User: The target is acyl carrier protein from Streptomycetaceae.

Target sequence: MAEQLTSERLFVILRECAGEDDAAASGDNRIDMEFTALGYDSLALLEATARVSREYGVEIPEEALADVKTPGQFLAVVNPLTAG

Starting minibinder: SRRLERRLDRLEEALRRHAAGIPPEELEPAIRVGRAVAERGGLSERDERELEEALRALDELAERYVRDPRRRRMILQLYADFLRVAGRVARAR

A model of the two together, with the target as the first chain:
């Protein structure tokens, strides 16, 4: 039985991977905002992907993330892999 | 700043790791452009044109050596971010 990745956990992981003071103040629709608009660069996304793969025991092919631009899209790719 | 410079280092490292299809000797000039810009005191229009040309040059290089278009996009995004941070380092000087 695998735990589902929540948006709250994803944002924690992203903040830790970015290492920058991203004062993302918006409380609504952040899940639908592009990573770049939230202040996360391509490195933060790659590192967060690696951490999610390790933490949730899933294999996330890099090509599956090629068109992922928002946290919501990220969750939609990842959570089916956790058999949720 | 020191935080930006560390970010630049991490972006360079990620680029080298993920651009494995590109020969290192052909990747080095691209890295050098960003590092040279980061050493400047500010970011002029000439510097901005140089960064645009560098991005285009890497795009052509990735097209030559990297067959998977999704991997090409990833490499270009890493390089674009590397150049962007290099410009921020230059402005912070």
């Amino acid at each position: 039985m695998a735990e589902q990745l929540t948006s709250e956990r994803l944002f924690v992981i992203l903040r830790e991977c970015a290492g920058e003071d991203d004062a993302a103040a918006s409380g609504d629709n952040r899940i639908d905002m592009e990573f770049t608009a939230l202040g996360y660069d391509s490195l933060a996304l790659l590192e967060a992907t690696a951490r999610v793969s390790r933490e949730y025991g899933v294999e996330i092919p890099e090509e599956a993330l090629a068109d992922v631009k928002t946290p919501g899209q990220f969750l939609a790719v990842v959570n089916p892999l956790t058999a949720g | 700043s020191r935080r930006l410079e560390r970010r630049l280092d991490r972006l360079e490292e990620a680029l080298r790791r993920h651009a494995a299809g590109i020969p290192p000797e052909e990747l080095e000039p691209a890295i050098r452009v960003g590092r040279a810009v980061a050493e400047r005191g500010g970011l002029s229009e000439r510097d901005e044109r140089e960064l645009e040309e560098a991005l285009r040059a890497l795009d052509e290089l990735a097209e030559r050596y990297v067959r998977d278009p999704r991997r090409r996009r990833m490499i270009l995004q890493l390089y674009a971010d590397f150049l962007r941070v290099a410009g921020r380092v230059a402005r912070a000087r």

Every structure and binding outcome discussed here is computed rather than measured.

The first candidate edits the binder with R10T, R70H and Q77S. R10 touches target C17, L43 and E47, R70 touches E63 and A66, and Q77 touches S42. Does predicted binding increase, decrease or stay unchanged?

Reply: It decreases. T10 loses the E47 salt bridge, H70 rests against E62 and E63, and S77 only grazes S42. Shorter side chains probably reach less of the target.

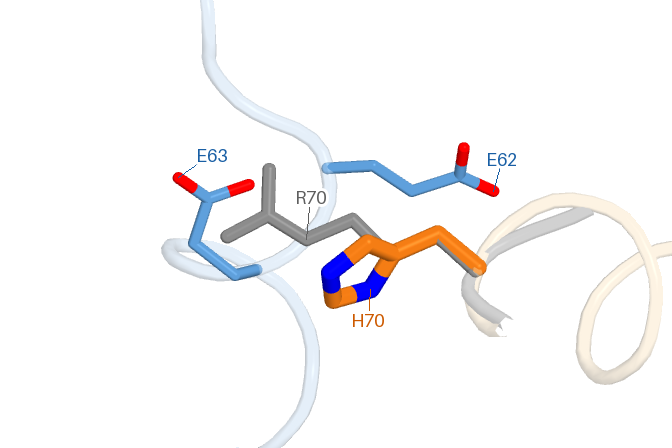
R70H near target E62 and E63, with the old side chain gray, the new orange and the target blue. Each close-up shows one of several predicted models, with close polar atoms joined by dashes; a bond that most other predictions lack is treated as absent in the text.

User: Next come R7Q, R70H and M74I. R7 touches target A18 and L43 and salt-bridges D41, while M74 meets E62. Is this predicted to be affinity-enhancing, affinity-reducing or neutral?

Reply: Strongly affinity-reducing, with no reliable binding pose. Losing the charge that pairs with D41 may contribute.

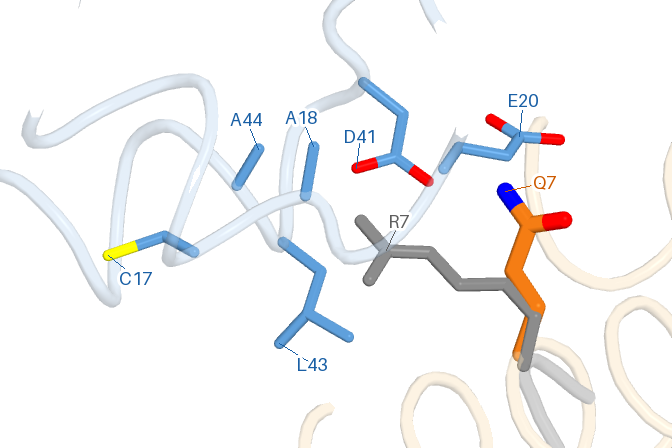
R7Q overlaid on the baseline pose, near target A18, D41 and L43.

User: Do R7Y and Q77P, replacing contacts with target D41 and S42, disrupt predicted association?

Reply: Yes, severely, and the binder's placement becomes uncertain. Tyrosine cannot form the salt bridge, and proline may distort the binder's fourth helix.

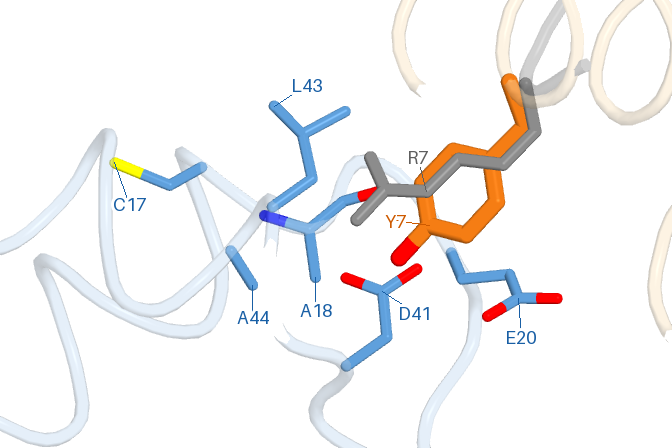
R7Y overlaid on the baseline pose, near target A18, D41 and L43.

User: Consider A14S, R70Q and D81L. A14 grazes target L43, R70 hydrogen-bonds to E63's backbone, and D81 to S42. Is there a predicted affinity gain?

Reply: No, it falls sharply, and no convincing pose emerges. One possible cause is that leucine's side chain cannot hydrogen-bond to S42.

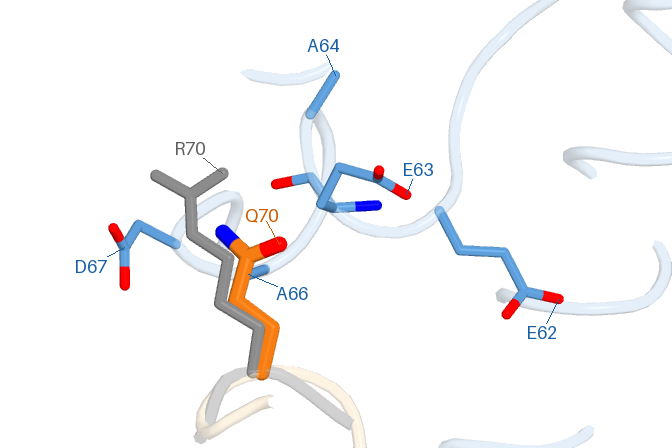
R70Q overlaid on the baseline pose, near target E63 and A66.

User: How do R3K, R10Q and R70H affect predicted binding? R3 skims target E20, R10 pairs with E47, and R70 meets E63.

Reply: It is about unchanged, so the baseline stays. Q10 loses its salt bridge, H70 still touches E63, and K3 gains a bridge to E20, which may compensate.

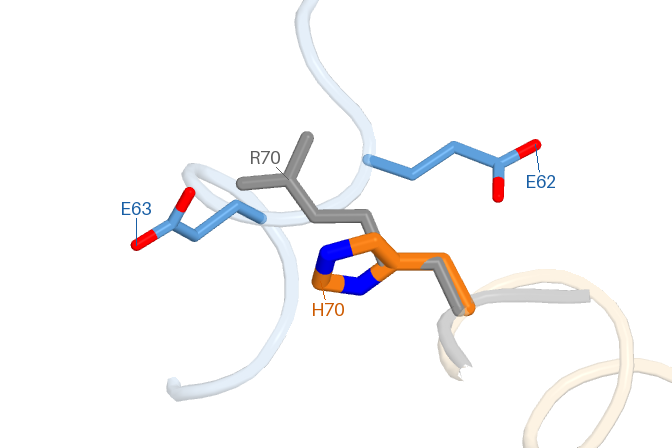
R70H near target E62 and E63.

User: How is R7N, R70Q and R71Y classified? R7 pairs with target D41, R70 touches E63, and R71 pairs with E62.

Reply: As strongly affinity-reducing in the prediction, without a dependable pose. Removing three positive charges probably suits this acidic surface poorly.

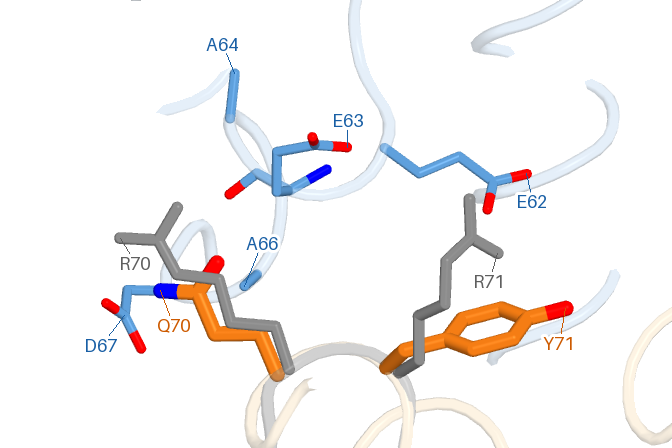
R70Q and R71Y overlaid on the baseline pose, near target E62 and E63.

User: Do R70Y, R73N and R88H disrupt predicted association? R70 touches target E63 and A66, R73 salt-bridges D67, and R88 has no lasting contact.

Reply: No, it is essentially unaffected, and the baseline stands. Y70 lies against E62, E63 and A66, while N73 and H88 make no stable contact. The D67 bridge seems dispensable, or tyrosine offsets its loss.

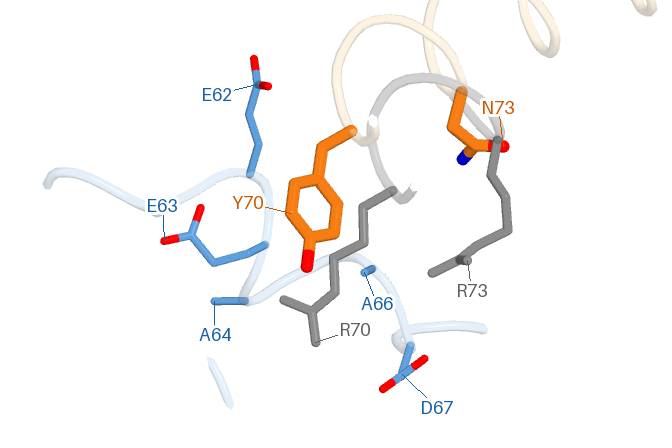
R70Y and R73N near target E63, A66 and D67.

User: Do R3M and L78T raise predicted affinity? R3 grazes target E20, and L78 sits against S42 and L46.

Reply: No, they greatly reduce it, leaving the pose unresolved. Threonine, smaller and more polar, may cover L46 poorly.

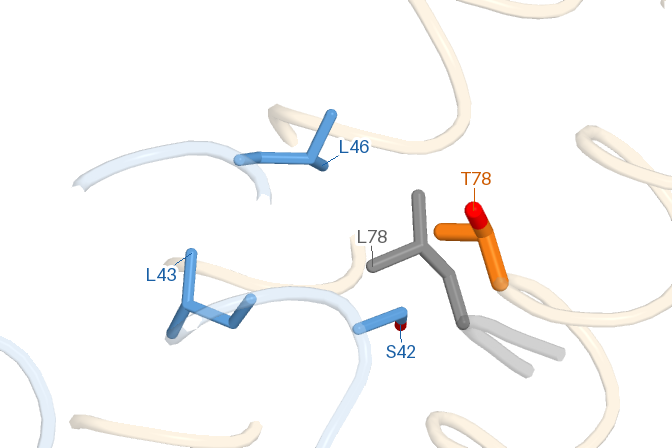
L78T near target S42, L43 and L46.

User: What happens to predicted binding with R3I, R10E and R71E? The arginines meet target E20, E47 and E62, respectively.

Reply: It decreases. I3 touches D21, E10 only brushes L43, and E71 loses steady contact. Both charge reversals probably replace attraction with repulsion.

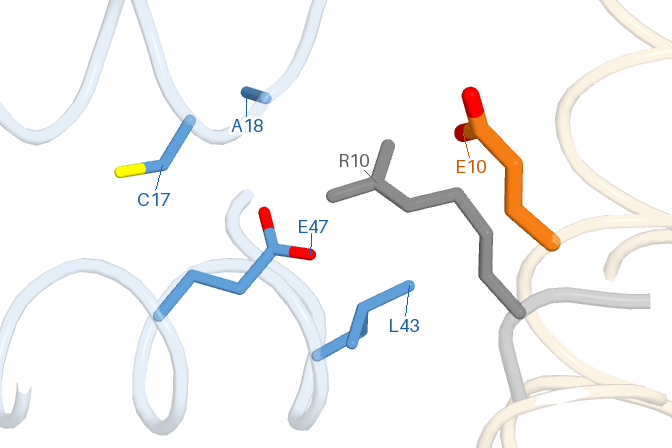
R10E near target C17, L43 and E47.

User: Where do R7K, R73V and L78M fall? R7 pairs with target D41, R73 with D67, and L78 touches S42 and L46.

Reply: They are predicted to be affinity-reducing, with an uncertain pose. Lysine keeps the charge, so arginine's shape may matter too, though the other edits could be responsible.

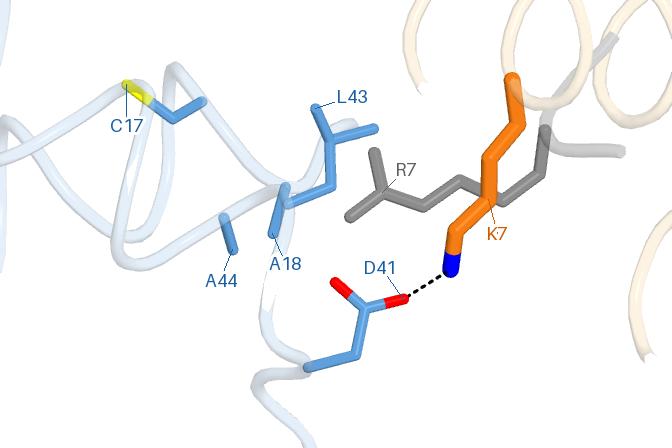
R7K near target A18, D41 and L43.

User: Do L11F and Q77R disrupt predicted association? L11 touches target L43, and Q77 touches S42.

Reply: No, they promote it, and this candidate becomes the baseline. F11 reaches both D41 and L43, and R77 hydrogen-bonds through its backbone to S42. A broader ring and added positive charge plausibly suit this greasy patch ringed by acids, but their shares cannot be separated.

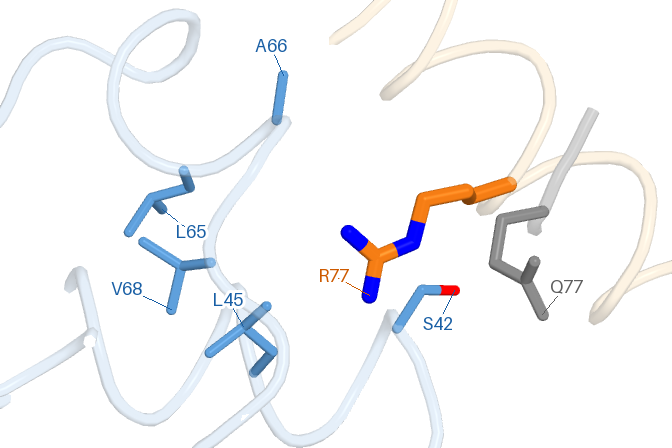
Q77R near target S42, L65 and V68.

User: Do R3M, H18S and R77G improve predicted affinity? R3 skims target E20, H18 touches L46 and hydrogen-bonds to E62, and R77 bonds to S42.

Reply: No, they reduce it. M3, S18 and G77 only graze E20, E62 and S42, respectively. Serine probably leaves L46 less covered, and glycine may loosen the helix.

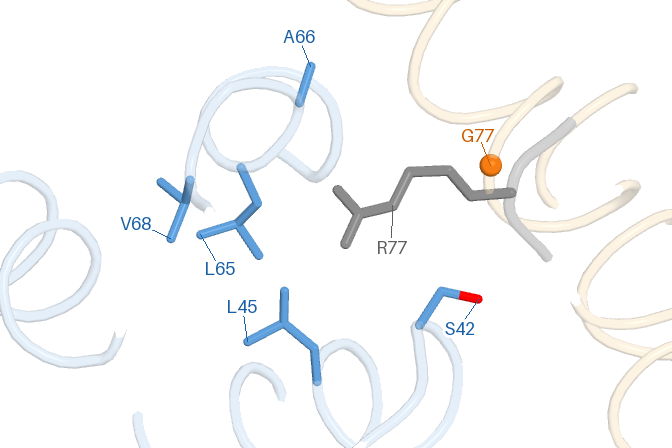
R77G near target S42, L65 and V68.

User: How do H18V, Y65H and M74F change predicted binding? H18 meets target L46 and E62, binder Y65 has no steady contact, and M74 now touches target L46, L65 and A66.

Reply: It increases, and all three edits join the baseline. V18 rests on L46, F74 adds S42 to methionine's contacts, and H65 stays uninvolved. Binder R17 and R71 gain salt bridges to E62 and E63, respectively. Better nonpolar packing around L46 is a plausible reason.

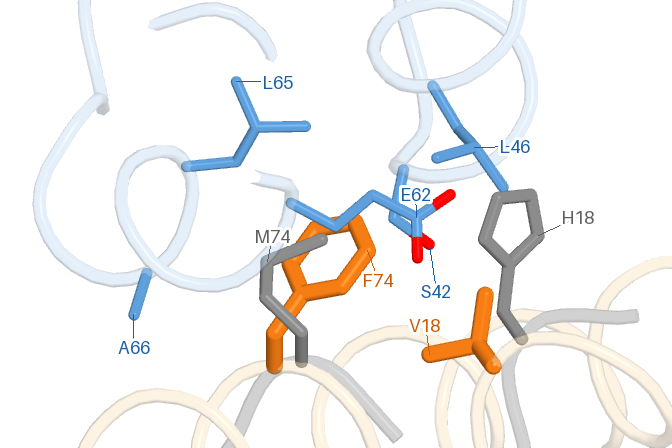
M74F and H18V near target L46, L65 and A66.

User: How are R71N, D81E and R88L classified? R71 pairs with target E62 and E63, D81 hydrogen-bonds to S42, and R88 now pairs with E20.

Reply: As strongly affinity-reducing in the prediction, with no trustworthy pose. The edits remove salt-bridging charges, and glutamate may be too long for the S42 bonds.

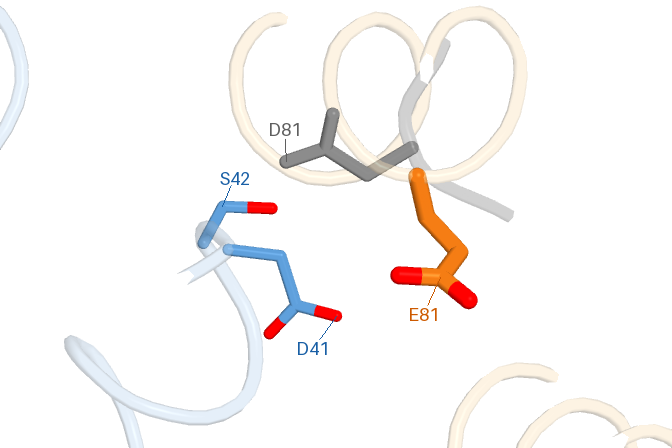
D81E overlaid on the baseline pose, near target D41 and S42.

User: Do R70Y, R71K and F74Y disrupt predicted association? R70 touches target E63, R71 pairs with E62 and E63, and F74 contacts S42, L46, L65 and A66.

Reply: Yes, severely. Y70 touches E63 and A66, K71 keeps only the E62 bridge, and Y74 meets just L46 and E62. Since R70Y appears in an earlier neutral candidate, suspicion falls on the lysine or on Y74's hydroxyl in a largely nonpolar site.

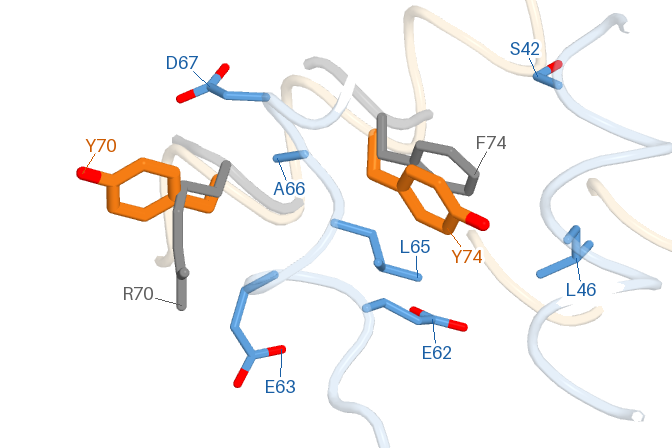
F74Y and R70Y near target L46, E62 and A66.

User: Do R3Y, R10Y and D81N bring a predicted affinity gain? R3 touches target E20, R10 pairs with E47, and D81 bonds to S42.

Reply: No, a large loss, and the pose is unreliable. Asparagine may not reproduce aspartate's hydrogen bonds, or the tyrosines may fit poorly.

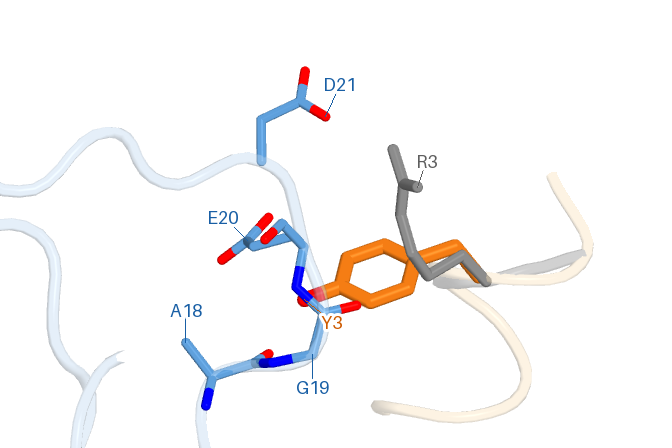
R3Y overlaid on the baseline pose, near target E20 and D21.

User: Which design is best overall?

Reply: The baseline carrying L11F, H18V, Y65H, M74F and Q77R. It is predicted to bind far better than the start, with a confidently modelled interface.

Its sequence: SRRLERRLDRFEEALRRVAAGIPPEELEPAIRVGRAVAERGGLSERDERELEEALRALDELAERHVRDPRRRRFILRLYADFLRVAGRVARAR

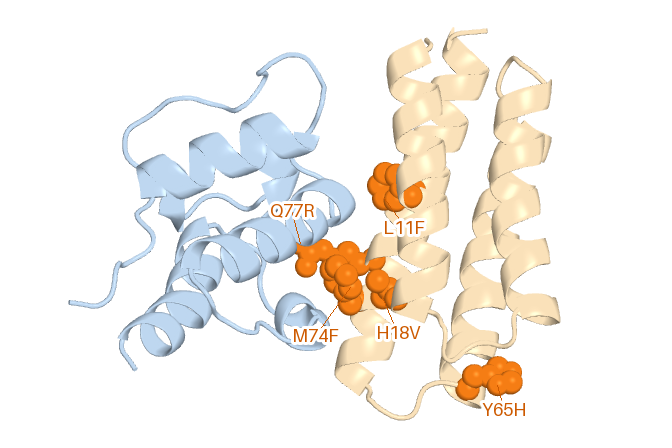
The final complex, target pale blue and binder pale orange, with changed side chains as orange spheres.

User: What does this target want from a binder?

Reply: The predictions favor a nonpolar core: binder F11 on target L43, V18 on L46, F74 against L46, L65 and A66, and L78 beside S42. Around it they favor arginines, with R7 pairing with target D41, R10 with E47, and R17 and R71 with E62. Binder R77 hydrogen-bonds to the backbone of target L65 and V68 in this design, and D81 to S42.

Binder positions 3, 70 and 73 seem more tolerant. Every candidate changing R7, L78 or D81 loses its reliable pose, although always alongside other edits. The predictions favor keeping those three and avoiding acids at 10 and 71, proline or glycine at 77, and a hydroxyl on the ring at 74.